The target is ribosomal protein L23a from Boreoeutheria, a component of the large ribosomal subunit, and the sequence used may be one domain of it. The site comprises a helix, a neighboring strand and adjoining loops.

Target: MKKIEDNNTLVFIVDVKANKHQIKQTVKKLYDIDVAKVNTLIRPDGEKKAYVQLAPDYDALDVANKIGII

Starting nanobody: DVQLVESGGGLVQAGGSLRVSCAASGRTSDAYIMGWFRQAPGKEREFVAAIILIVIQTYYADSVKGRFTISRDSAKNTVYLQMNSLKPEDTAVYYCAASKSPTTTFREGSPDDDYWGQGTQVTVSS

Predicted starting complex, target first:
Amino acid sequence: MKKIEDNNTLVFIVDVKANKHQIKQTVKKLYDIDVAKVNTLIRPDGEKKAYVQLAPDYDALDVANKIGII
Amino acid sequence: DVQLVESGGGLVQAGGSLRVSCAASGRTSDAYIMGWFRQAPGKEREFVAAIILIVIQTYYADSVKGRFTISRDSAKNTVYLQMNSLKPEDTAVYYCAASKSPTTTFREGSPDDDYWGQGTQVTVSS
């Protein structure tokens, strides 16, 4: 996972078959955060990335530091 | 319901490699996390590795980190565990599991609401 902190946004590598709703719900429930917006793109190598903007009351840097702990 | 079928277990010499597979069928959209647990005779089942299905992220027990790799082929709904540098203490029945809830702490081995396979025996001879 790469993180981007511009505009309070995290970057995830996601299943190419996943839609924005599935990504939003998974991130919300798995990490216990609110998601404002999800954008996706598929890179030329076939890898799909999701840009997940957090709600204003959540800080992307704080969440990124916690993501490795399940 | 999700049905899980493991395969690829067997006998291997210490230092060797083996890959086990877990094929998922049925309502696979109900699963958020898939992974592997193992149970040696007389011991409690312990976590080995997990992969989050939608947001691709992997987790490993400290005892296998660097030696085992979990991966997924989403087209086949199959999760693999590549086991390298095997040791006799890796001998166990390896169980595939899938979590129904993204809020479940899969790593802690709290599987009452999860789906489980039948297990596949891995035996590492010294």
């Amino acid at each position: 996972m790469k993180k981007i902190e511009d505009n309070n946004t995290l970057v995830f590598i996601v299943d190419v078959k996943a839609n924005k709703h599935q990504i939003k719900q998974t991130v919300k429930k798995l990490y216990d955060i609110d998601v404002a917006k999800v954008n996706t793109l598929i890179r030329p190598d076939g890898e799909k990335k999701a840009y997940v903007q957090l709600a204003p009351d959540y800080d992307a840097l704080d969440v990124a530091n916690k993501i490795g702990i399940i | 319901d999700v049905q899980l079928v493991e395969s690829g277990g067997g006998l291997v010499q210490a230092g060797g490699s083996l890959r086990v597979s877990c094929a998922a069928s049925g309502r696979t959209s109900d699963a958020y996390i898939m992974g592997w647990f193992r149970q040696a005779p007389g011991k409690e089942r312990e976590f080995v590795a997990a992969i989050i299905l939608i947001v691709i992220q992997t987790y490993y027990a400290d005892s296998v980190k660097g030696r085992f790799t979990i991966s997924r082929d989403s087209a086949k709904n199959t999760v693999y565990l590549q086991m390298n540098s095997l040791k006799p203490e890796d001998t166990a029945v390896y169980y595939c599991a899938a979590s129904k809830s993204p809020t479940t702490t899969f790593r802690e081995g709290s599987p009452d609401d999860d789906y489980w396979g039948q297990g596949t025996q891995v035996t590492v001879s010294s």

All structures and binding effects are computational estimates that no experiment has tested. Numbering is sequential along each chain rather than by an antibody scheme. Edited residues belong to the binder, and the residues they contact belong to the target.

The starting nanobody is the initial lead, and the first design applies I33D in CDR1 and L53G in CDR2. I33 has no steady contact, and L53 only grazes D15. Predicted binding is reduced, and the model finds no reliable pose. A new charge or a more flexible backbone may unsettle the loops.

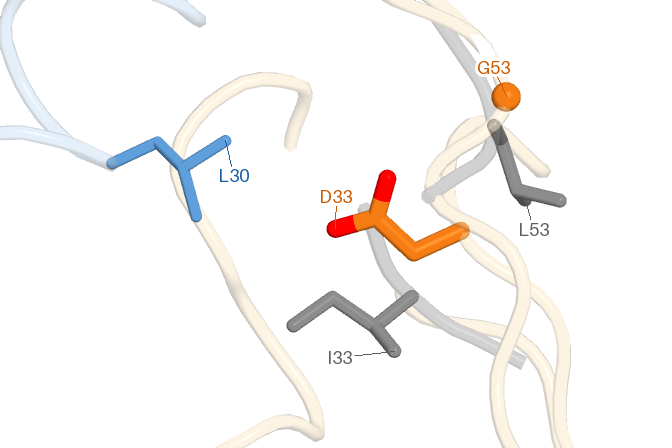
I33D and L53G with target L30, showing old side chains in gray, new ones in orange and target residues in blue. Here and below, any dashes link polar atoms that lie close in one sampled model; the text follows the consensus of the predictions, so the two can differ.

The next design combines I54S and Q57M in CDR2. I54 lies against A18, Q22, I23 and T26 and forms a backbone hydrogen bond with D15, while Q57 hydrogen-bonds to Y31. Predicted affinity decreases sharply, and the binder's placement is uncertain. Serine probably covers too little of this patch, and methionine is a poor hydrogen-bond partner.

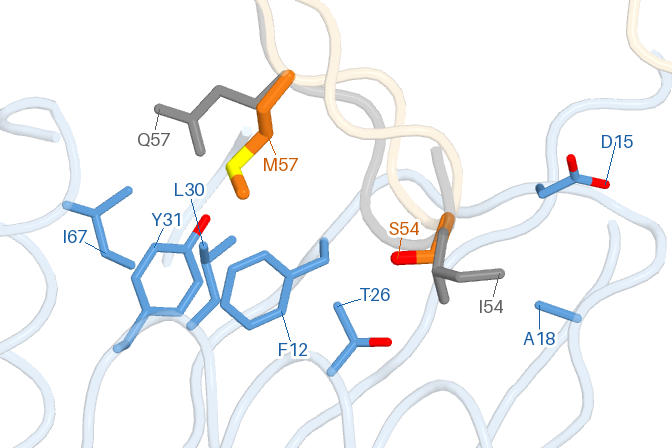
I54S and Q57M laid onto the earlier pose, with target residues including A18, T26 and Y31.

Y32W changes a CDR1 residue resting on T26, and I56H a CDR2 residue that packs against I13 and V14 and hydrogen-bonds to the I13 backbone. The pair is predicted to destabilize the complex. No dependable pose emerges, but tryptophan's bulk or histidine's polarity could be responsible.

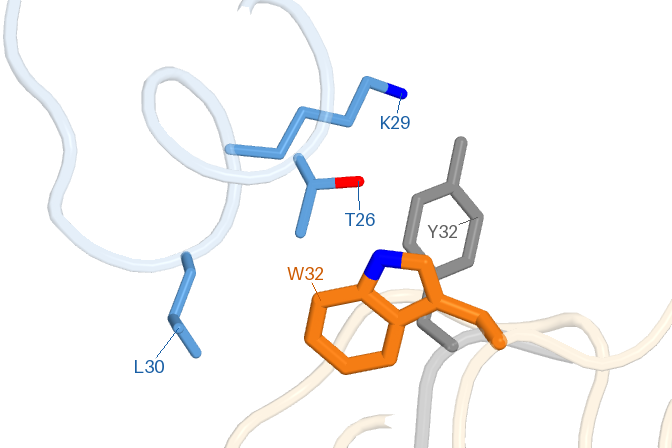
Y32W with target T26, K29 and L30.

V55Q and Y59I alter CDR2 residues that contact F12 and T26, and I70, respectively. This design is less likely to bind, by the model, and its contacts are unresolved. A polar amide may be ill suited to the nonpolar ring of F12, though Y59I could also contribute.

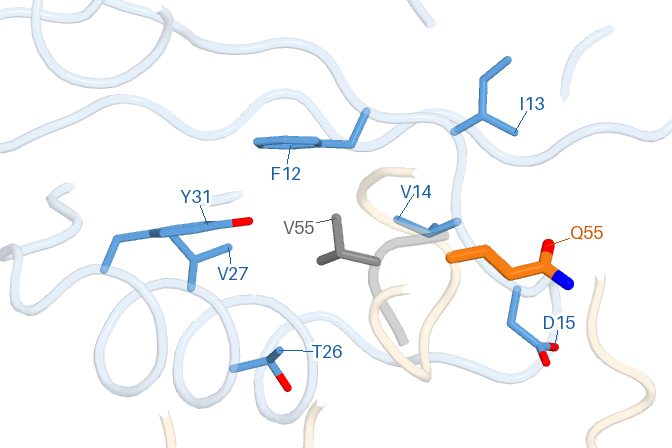
V55Q with target residues including F12, T26 and V27.

L53F enlarges the residue that brushes D15, and T105W changes a CDR3 position with no steady contact. Predicted binding is essentially unchanged. F53 still only skims D15 and W105 finds no lasting partner, although binder I56 now also packs against D15. Both rings apparently sit too far out to matter, and neither is kept.

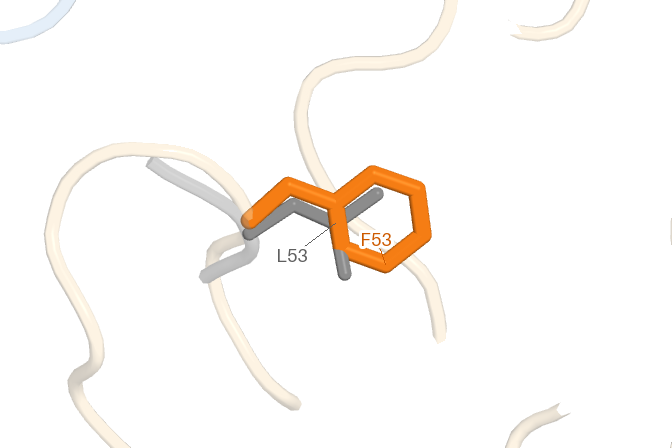
L53F, with no target residue near enough to be drawn.

I54F and I56S replace the isoleucines that cover the patch from A18 to T26 and the strand edge at I13. The predicted effect is strongly negative, with no trustworthy pose. Phenylalanine may crowd its site while serine leaves I13 and V14 uncovered, and either could disturb the backbone hydrogen bonds.

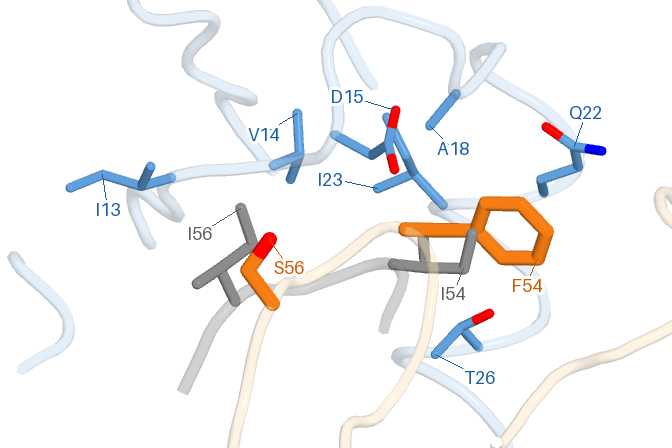
I54F and I56S with target residues including I13, V14, A18 and I23.

Another design pairs I54T and Q57M, at the helix patch and the Y31 hydrogen bond, with P102D, which replaces a CDR3 proline lying on K29 and L30. Predicted affinity decreases, and the pose is again indeterminate. The loss is smaller than with I54S and Q57M, perhaps because threonine retains isoleucine's branching, but P102D confounds the comparison.

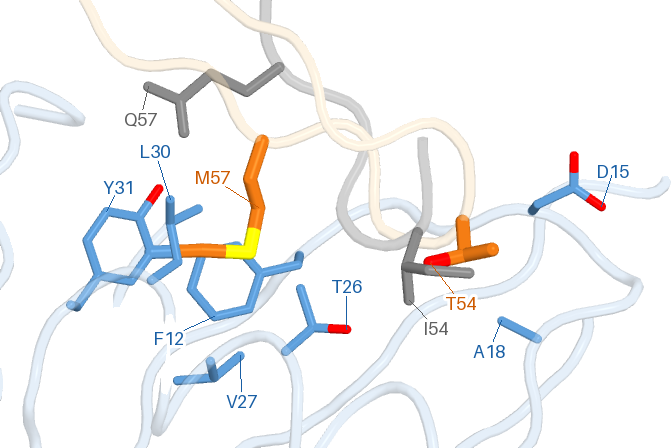
I54T and Q57M with target residues including A18, T26 and Y31.

T103K, T105P and F106R all fall in CDR3, where T103 lightly touches K29 and the other two have no steady partner. Predicted binding is improved, and this design becomes the current lead. K103 grazes L30, while P105 and R106 make no regular contact. The contacts do not explain the gain, though proline might stiffen the loop.

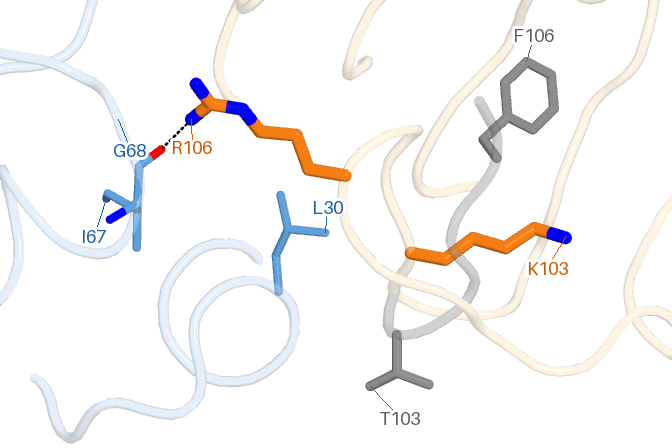
T103K and F106R with target L30, I67 and G68, the old binder laid onto the new pose.

On this lead, I54S and I56M change the isoleucines at the helix patch and strand edge, and T104M changes a CDR3 residue that just reaches L30. The design is much less likely to bind, by the model, and cannot be placed reliably. Both designs containing I54S show large predicted losses, suggesting that serine is too small or polar here, although neither isolates it.

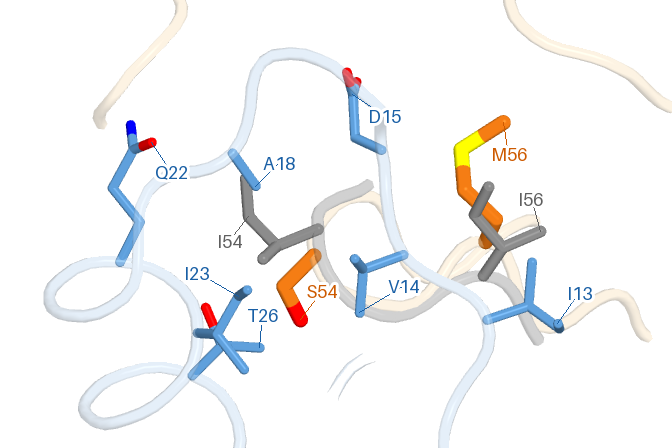
I54S and I56M laid onto the earlier pose, with target residues including I13, V14, A18 and I23.

L53Q alters the marginal contact with D15, and P102V replaces the proline, which in this lead rests on K29. Together they are predicted to destabilize the complex severely, leaving no credible pose. Because position 53 tolerated phenylalanine, lost proline rigidity is a plausible cause, but that position may also need a hydrophobic residue.

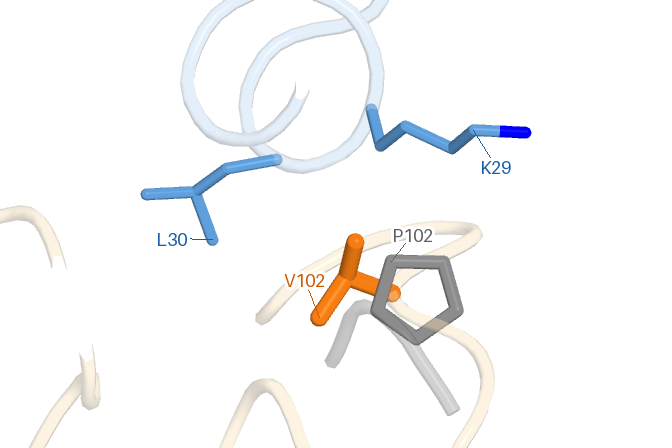
P102V with target K29 and L30.

Y32E and I33A lie in CDR1, where Y32 now packs against T26 and K29 and I33 has no steady contact. Predicted affinity increases, and both edits enter the current lead. Binder E32 forms a salt bridge with K29, A33 remains unengaged, and framework S74 loses a hydrogen bond to D15. Charge pairing is the likeliest benefit, though I33A may share in it.

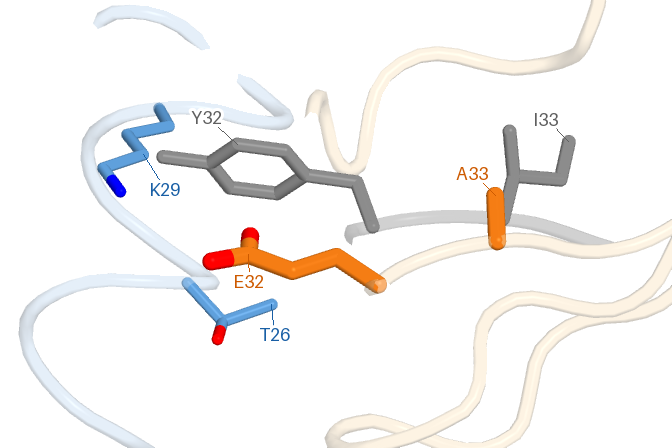
Y32E and I33A with target T26 and K29.

A31I changes a CDR1 residue with no regular partner, and K103T reverts a lysine that now forms a salt bridge with target D32. The predicted effect is about neutral, so the lead stands. I31 makes no steady contact, and T103 only brushes K29. That salt bridge therefore seems dispensable, unless A31I offsets its loss.

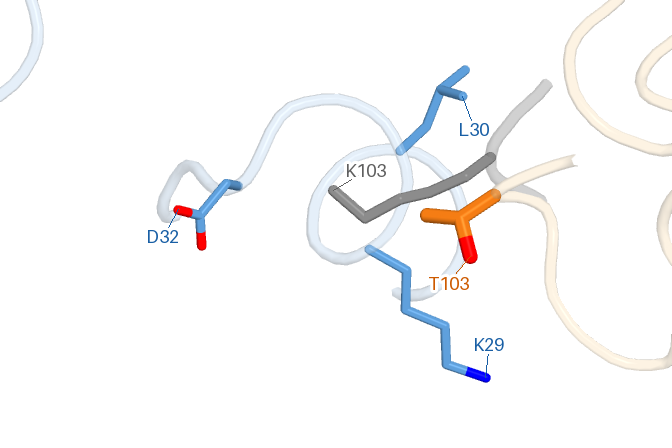
K103T with target K29, L30 and D32.

The following design carries V55F, Y59K and P102W. V55 packs against F12 and T26, Y59 skims L30 and Y31, and P102 lies on T26, K29 and L30. Predicted binding is greatly reduced, with no well-defined pose. Large rings may not fit where compact residues sat, and the added lysine's effect cannot be separated.

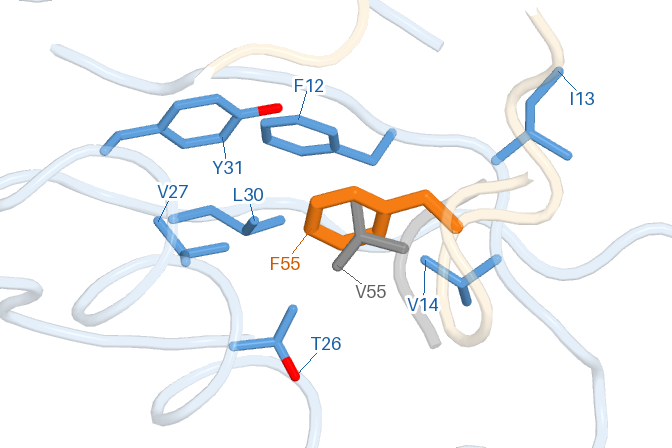
V55F with target residues including F12, T26 and L30.

A31L in CDR1 and S101D in CDR3 replace residues without steady contacts. The pair is predicted to stabilize the complex and is carried into the current lead. Neither new residue engages the target consistently, but binder E32 gains a hydrogen bond to T26 and binder K103 packs against L30. The benefit may be indirect, through loop positioning.

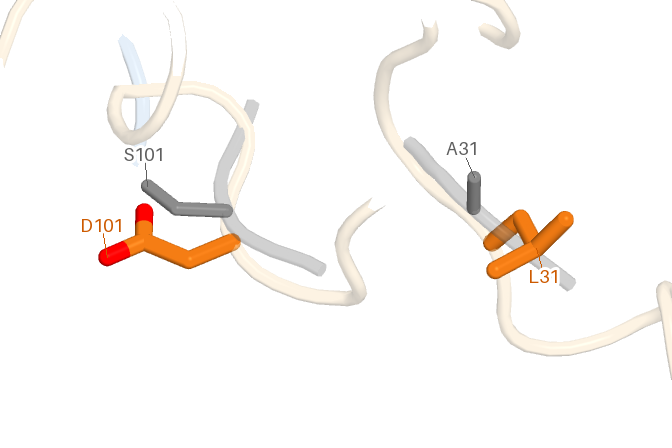
A31L and S101D, with no target residue near enough to be drawn.

L53R, I54V and P102R change, in turn, the slight contact with D15, the packing on the helix patch, and the contact with K29 and L30. Predicted affinity decreases steeply, and no pose is convincing. Valine may underfill the patch, while arginine at 102 gives up proline's rigidity and could repel K29.

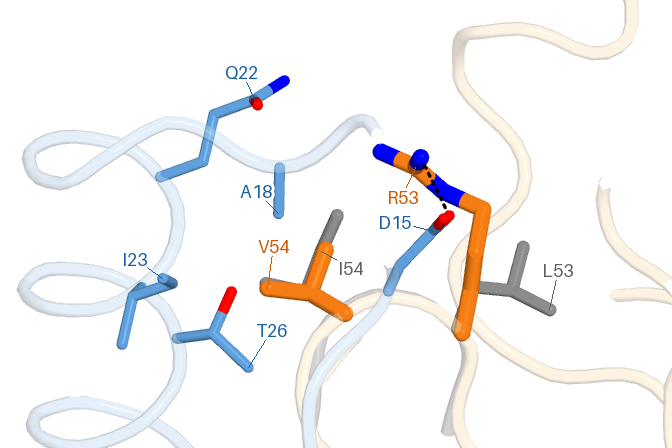
I54V and L53R with target D15, A18, Q22, I23 and T26.

I52N replaces a CDR2 residue packed against L30, and K100Y a CDR3 residue that grazes K29. The predicted effect is negative. N52 still meets L30, Y100 has no steady contact, and framework R72 gains packing on D15. However, the binder loses the E32 salt bridge to K29, the V55 contact with F12 and the I56 backbone bond to I13. A polar residue against L30 may shift CDR2, although K100Y could also be responsible.

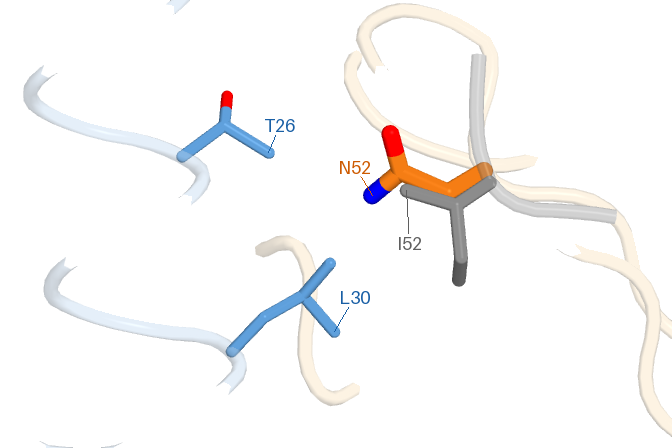
I52N with target T26 and L30.

The best design overall carries A31L, Y32E, I33A, S101D, T103K, T105P and F106R. Its predicted binding is greatly improved over the start, and its modeled interface is moderately confident.

Final nanobody: DVQLVESGGGLVQAGGSLRVSCAASGRTSDLEAMGWFRQAPGKEREFVAAIILIVIQTYYADSVKGRFTISRDSAKNTVYLQMNSLKPEDTAVYYCAASKDPKTPRREGSPDDDYWGQGTQVTVSS

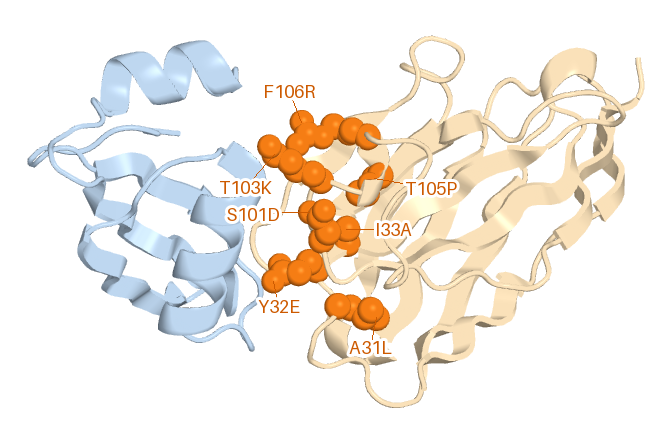
The final complex, with the target in pale blue, the binder in pale orange and side chains that differ from the start as orange spheres.

The predictions favor an intact aliphatic CDR2: binder I52 on target L30, I54 on A18, Q22, I23 and T26, V55 on F12 and T26, and I56 on I13, V14 and D15. Positions 54 and 56 also supply backbone hydrogen bonds to D15 and I13. In CDR3, they favor proline at 102 against K29 and L30.

Around this core, the model favors complementary polar groups. Binder E32 pairs with target K29 and T26, framework R72 and S74 engage D15, and S74 also bonds with K17. Binder K103 reaches target D32, though that bridge appears optional.

Substitutions at binder positions 52, 54, 55, 56 and 102 are best avoided, since every design altering one has reduced predicted binding, albeit always alongside other edits. The predicted gains come from CDR1 and from the CDR3 residues flanking P102.